# Redesigning a minibinder against a superoxide dismutase domain protein

The starting design was a helical minibinder of 77 residues, modelled against a superoxide dismutase copper/zinc binding domain-containing protein from Microascaceae.

Target sequence, possibly a single domain: MCGHEITPKPRGGALAALNRPIHHDGLAVQGDLIFHSPGSPKSMTATHMRLTPSTSTNDYFQNYVIVIHEMGDLSRGVGECGHFCEFPLQSPPGTPEIDVALSRPVSLEVSNDGIIGRRVSLYSASPTTSRQLVAEGIIGFNMI

Starting binder: SKPYEEALKFLREVLEENKEEILEAIRKEDKGYVSILNVKLLKALKEKGGSEEEAYELLEEFFEVAERIVREKEAAQ

The predicted pose of the binder on its target:
Amino acid sequence: MCGHEITPKPRGGALAALNRPIHHDGLAVQGDLIFHSPGSPKSMTATHMRLTPSTSTNDYFQNYVIVIHEMGDLSRGVGECGHFCEFPLQSPPGTPEIDVALSRPVSLEVSNDGIIGRRVSLYSASPTTSRQLVAEGIIGFNMI
Amino acid sequence: SKPYEEALKFLREVLEENKEEILEAIRKEDKGYVSILNVKLLKALKEKGGSEEEAYELLEEFFEVAERIVREKEAAQ
């Protein structure tokens, strides 16, 4: 009979698996967006967010904005999901992931003030172009 | 308590009724699917009268059980 080692419990915080938007034919980002509180893995508040792209794009400055929407429905257009809050997410060159402090803490709850269950969009902007939607996902608990 | 017992029964029924789909998502490490699933389950547990903290703990157990089943199936191959 085979036995298995018991795996550790899932990590705390919130996670959105970012994927290419369904109508997107340009630049896209795939990776994990995590909302967390360093040193407090069981906290129901996140003070930081971390983007870990699955492909490297860090040989130049990255200027992203994370937008959290009111509605958590990817079957709708992004403009139909409203706006809950947003945060800058800026990368210096040469970093494999971006981990930044939030300008204000966010609640890891499903309630009216929490971010769990909301749609999230990642926008890329350059000095010469308007914002471009490059990834989207749904914020859930980080269970895996 | 009665809400806790109802929540456990609900989660067992979800796993049994959707077993292949849930286990496959875990085997594939489909984080998008898991994130959407845990939100739906949390909302359903809150509708049954549980606290968010209790619902979170129940969801941790739910995914630990599902992960154990996936590991056991892979070891038997």

The binder's second helix lay against target strands bearing L15, D32, G117, I138 and F141. Its third helix met target F141 and the loop residues E109, V110 and M143. All structures and outcomes here were computed, and none was tested experimentally.

Each round mutated the baseline, the best design so far. Residues belong to the binder unless assigned to the target.

## Round 1: E52Q and E67Q

Both mutations removed a charge from helix 3. E52 lay against the like-charged target E109 and hydrogen-bonded to the target's V110 backbone, while E67 grazed target M143 and I144. Predicted binding hardly changed, and the baseline stayed.

Q52 still touched target E109 but lost the hydrogen bond, and Q67 remained peripheral. Relief from repulsion may have offset the lost bond.

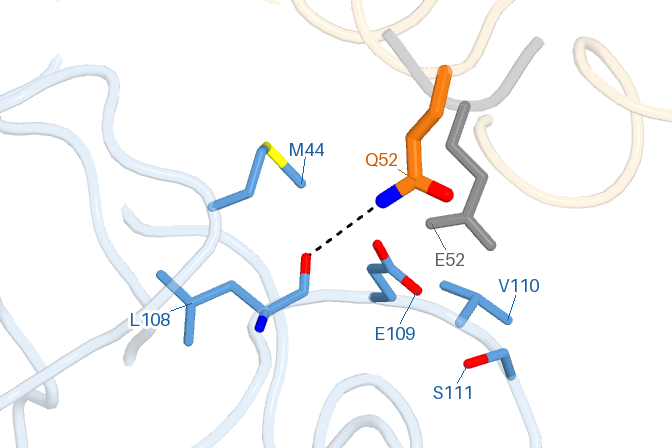
E52Q beside target E109, V110 and S111, with the old side chain gray, the new one orange and target residues blue. Dashes in these pictures mark polar contacts in a single prediction; the text follows the consensus of the predictions, so the two can differ.

## Round 2: K31D

K31, on helix 2, rested on target L15 and formed a salt bridge with target D32. With aspartate there, the modelled interaction got much weaker.

The variant could not be placed reliably on the target. Aspartate probably turned attraction into repulsion while also removing lysine's long hydrocarbon stem.

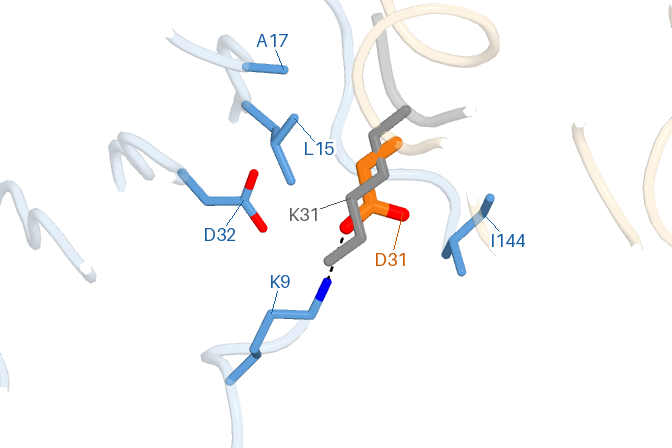
K31D with target L15 and D32.

## Round 3: L59H and R71K

On helix 3, L59 leaned on target M143, and R71 only brushed target E5 and I6. Together, the mutations were predicted to diminish binding.

No dependable binding arrangement emerged. Polar histidine may be a poor partner for methionine, although its effect was not separated from that of R71K.

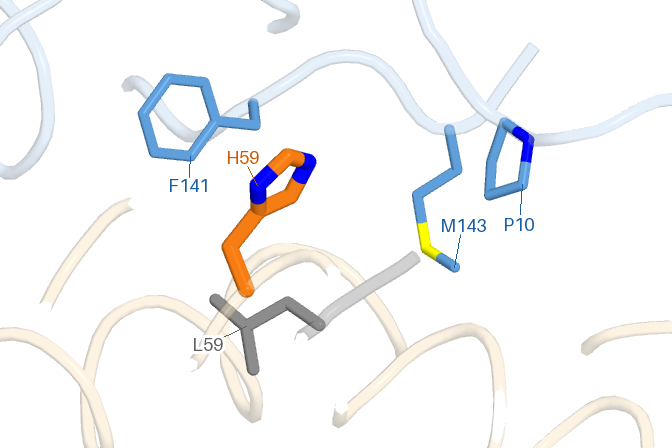
L59H near target F141 and M143.

## Round 4: K46V and R71F

Two peripheral positive residues became hydrophobic: K46 on helix 2, which skimmed target S111, and R71, near target E5 and I6. The modelled interaction got stronger, and this design became the baseline.

Neither new side chain touched the target consistently, but E52 gained a hydrogen bond to the target's S111 backbone. The benefit may have been indirect and cannot be assigned to either mutation.

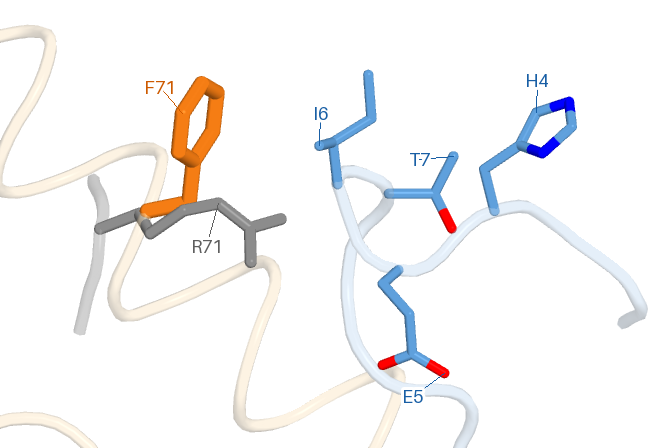
R71F near target E5 and I6.

## Round 5: S35N

S35, on helix 2, hydrogen-bonded to the target's L15 backbone. Asparagine diminished predicted binding and was discarded.

N35 kept the bond and pressed against target L15 and G140, but N38 lost its packing against target F141. The larger side chain probably crowded a tight spot at its neighbour's expense.

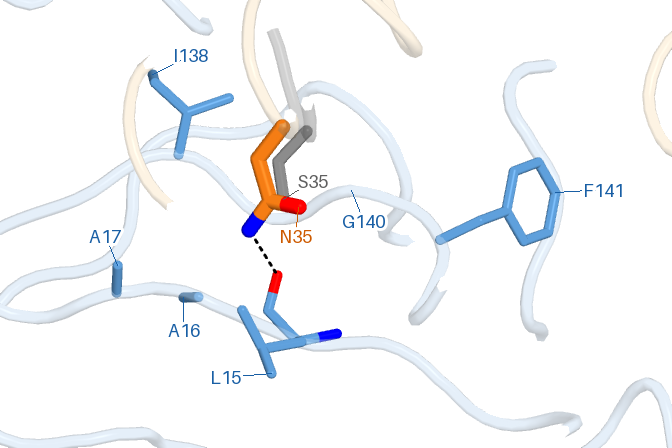
S35N among target L15, G140 and F141.

## Round 6: E52D

E52 now lay against target E109 and V110 and bonded to the target backbone at V110 and S111. Shortening it by one carbon made the modelled interaction far weaker.

D52 kept the V110 bond and the nearby like charge, but lost the S111 bond and its packing. New contacts from K31 to target D32 and N38 to target G140 did not compensate. Since glutamine had been tolerated, length seemed more important than charge.

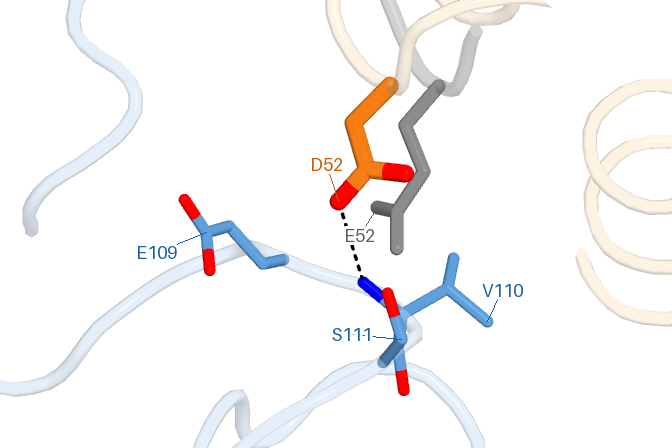
E52D beside target E109, V110 and S111.

## Round 7: K31M and V34R

Alongside its salt bridge, K31 touched target L15 and I144. V34, a helical turn away, also rested on target I144. Predicted binding fell sharply with this pair.

The binder's position became uncertain. Methionine cannot form the salt bridge, and arginine may have disrupted a hydrophobic contact; either could have been responsible.

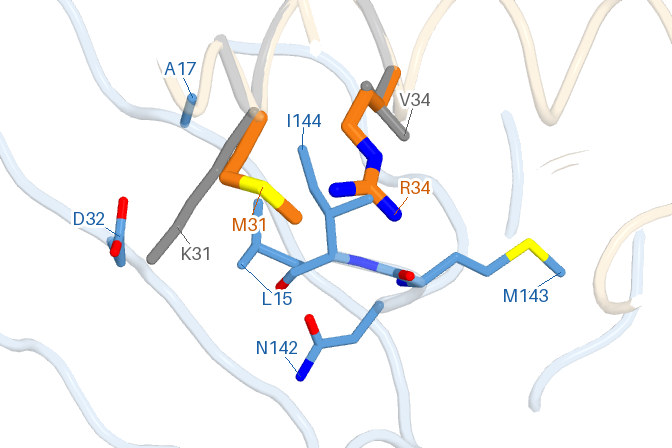
K31M and V34R near target L15, D32 and I144, with the variant laid onto the earlier design's pose.

## Round 8: I36M

I36, on helix 2, sat against target I138. The modelled interaction got weaker with methionine.

M36 preserved that contact, and F71 gained one with target I6, so the contacts did not explain the decline.

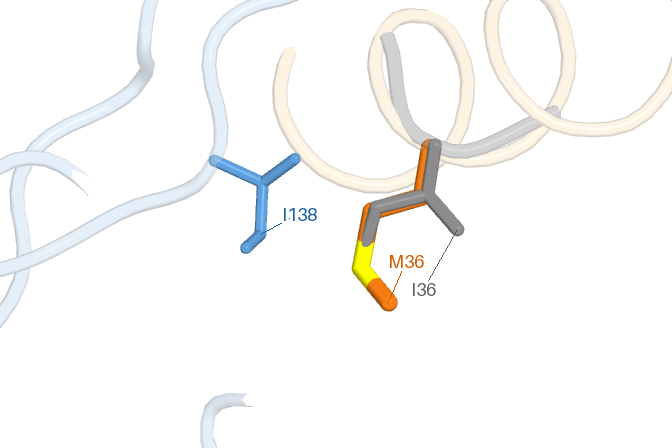
I36M against target I138.

## Round 9: E52Y and L59P

Tyrosine replaced E52, which gripped the target loop from E109 to S111, and proline replaced L59, beside target M143. The combination was predicted to diminish binding greatly.

No trustworthy complex resulted. Proline tends to break helices and tyrosine may have been too bulky, but neither was tried alone.

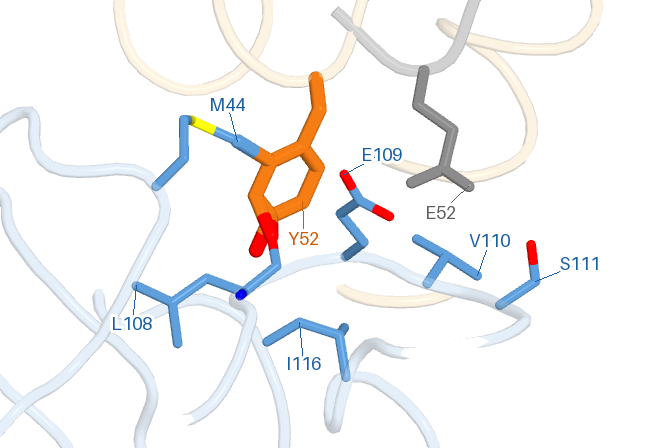
E52Y near target E109, V110 and S111.

## Round 10: K31I and F63M

These mutations replaced the lysine paired with target D32 and the helix 3 phenylalanine lying on target M143. A much weaker modelled interaction followed.

The variant had no well-defined placement. Losing the salt bridge again offered an explanation, though losing the aromatic ring may have contributed.

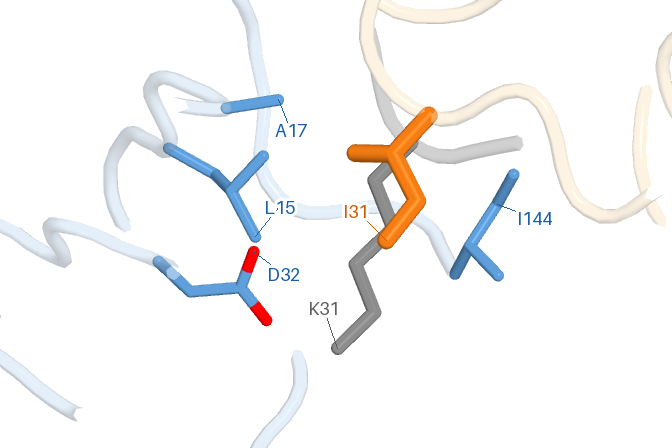
K31I with target L15, D32 and I144.

## Round 11: D30E and K31E

D30, in the loop before helix 2, made glancing contact with target I144, while K31 paired with target D32. Changing both to glutamate cut predicted binding severely.

The docking was again unreliable. As with K31D, an acid facing target D32 was the likelier cause, since D30E was conservative.

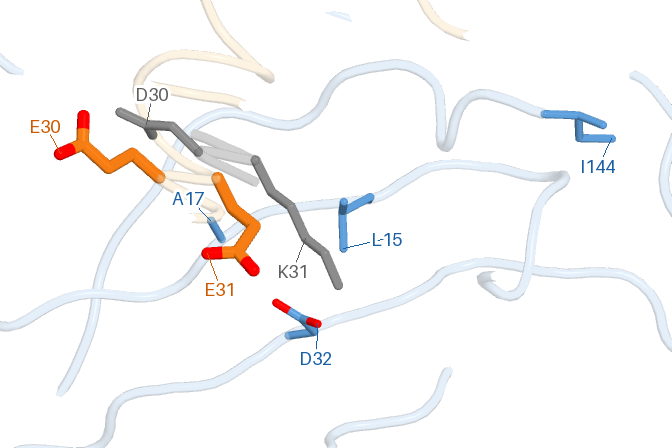
K31E and D30E near target D32 and I144.

## Round 12: G32E and E67K

G32, on helix 2, lay at the fringe of target A17. In this baseline, E67 formed a salt bridge with target R11. The pair was predicted to boost binding, and both mutations were carried forward.

K67 exchanged the salt bridge for a hydrogen bond to the target's M143 backbone. E32 lightly touched target A17, N19 and L74, and K31 settled against target D32. The new bond may have helped, as might replacing a flexible glycine in a helix.

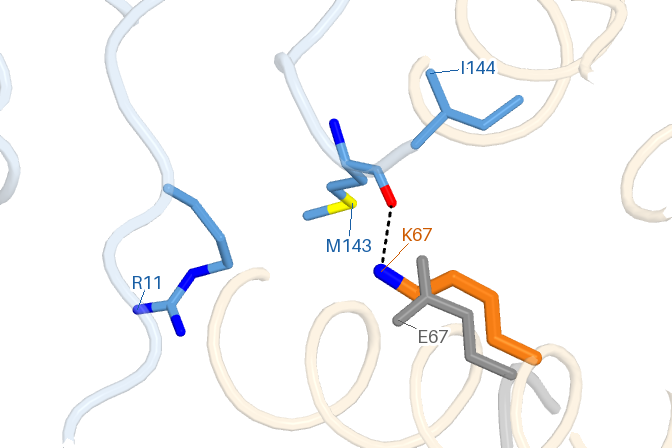
E67K near target R11, M143 and I144.

## Round 13: L42M

L42, on helix 2, nestled against target V110 and F141. Methionine strengthened the modelled interaction and entered the baseline.

M42 touched the same residues. Its longer, unbranched side chain may have fitted this hydrophobic patch better, though the contacts alone did not show why.

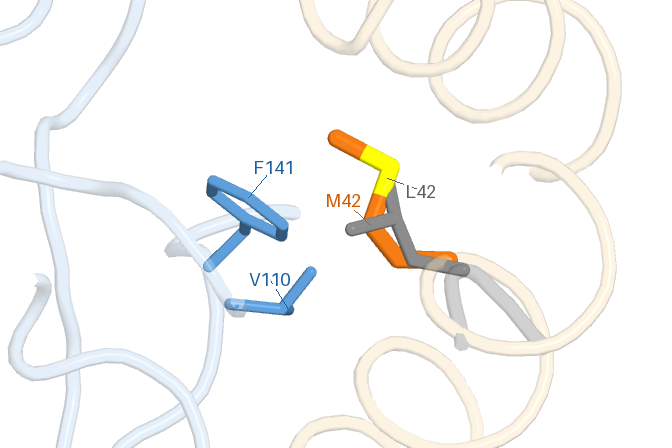
L42M against target V110 and F141.

## Round 14: S35M and L59F

Larger side chains replaced S35, bonded to the target's L15 backbone, and L59, resting on target M143. The modelled interaction weakened dramatically.

M35 traded the hydrogen bond for contact with target L15 and G140, and F59 reached target F141 as well as M143. However, N38 lost both its bond and its packing with target F141, and K31 no longer nestled against target D32. The resemblance to S35N suggested crowding at position 35, although F59 may have shared the blame.

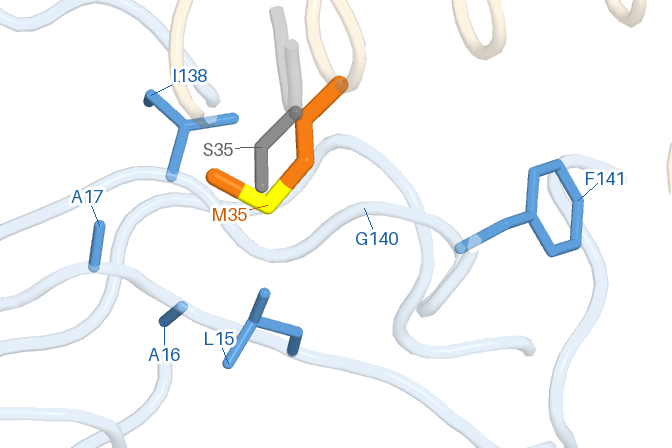
S35M among target L15, G140 and F141.

## Round 15: L8M and E57D

Neither L8, on helix 1, nor E57, on helix 3, touched the target consistently. Predicted binding was essentially unchanged, so neither mutation was kept.

M8 stayed clear of the target, D57 grazed target R11, and E32 gained a hydrogen bond to target N19. These peripheral changes apparently mattered little.

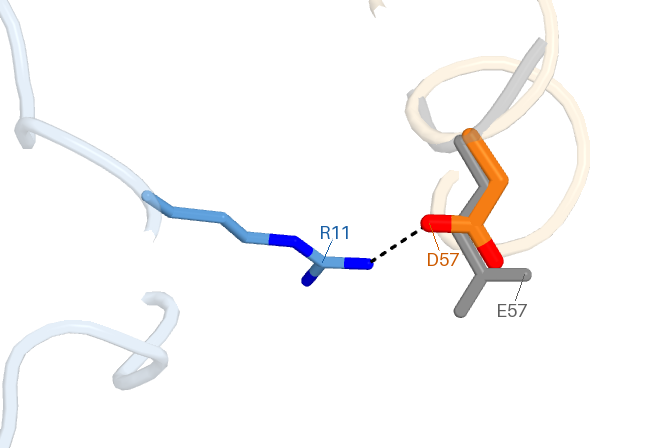
E57D near target R11.

## Round 16: G50A and E52N

G50 sat in the loop before helix 3, without lasting target contact. E52 lay against target E109 and hydrogen-bonded to target V110 and S111. Changing both diminished predicted binding.

A50 remained out of contact, N52 only skimmed target E109 and V110, and K31 ended up near the like-charged target K9. Asparagine, like aspartate, was probably too short, though G50A could also have altered the loop.

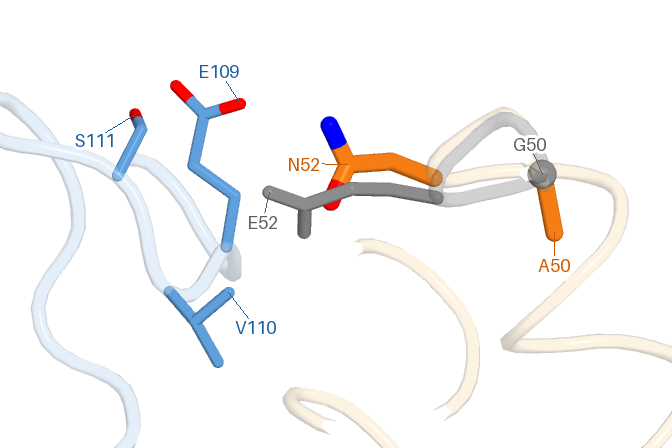
E52N and G50A near target E109, V110 and S111.

## What this target wants from a binder

The best design came from round 13 and carried G32E, L42M, K46V, E67K and R71F. Its interface was modelled with confidence, and its predicted binding was far stronger than at the start.

Final binder: SKPYEEALKFLREVLEENKEEILEAIRKEDKEYVSILNVKLMKALVEKGGSEEEAYELLEEFFEVAKRIVFEKEAAQ

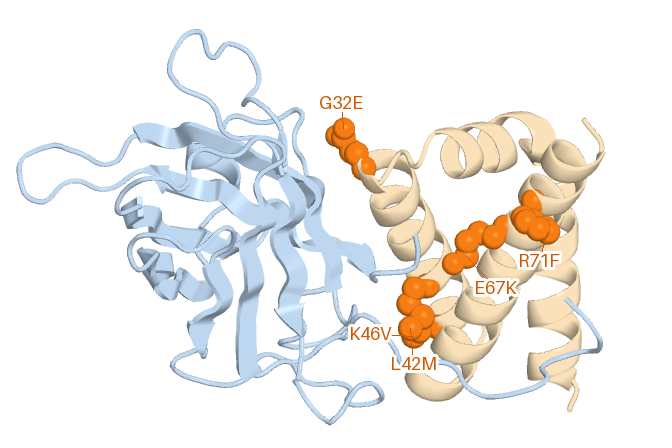
The final complex, with the target pale blue, the binder pale orange and side chains that differ from the start shown as orange spheres.

On helix 2, the predictions favor lysine at 31 facing target D32, a small serine at 35 bonding to the target's L15 backbone, and isoleucine at 36 against target I138. They also favor leaving room for N38 to engage target F141, and methionine at 42 against target V110 and F141.

On helix 3, they favor the reach of glutamate or glutamine at 52, beside the target loop from E109 to S111. The best design surrounded target M143 with hydrophobic Y56, L59 and F63 and bonded to its backbone through K67, although none of these was tested in isolation.

The predictions argue against removing the positive charge at 31, enlarging 35, shortening 52 or putting proline in helix 3. Added contacts were not enough when existing ones, such as those of N38, were lost.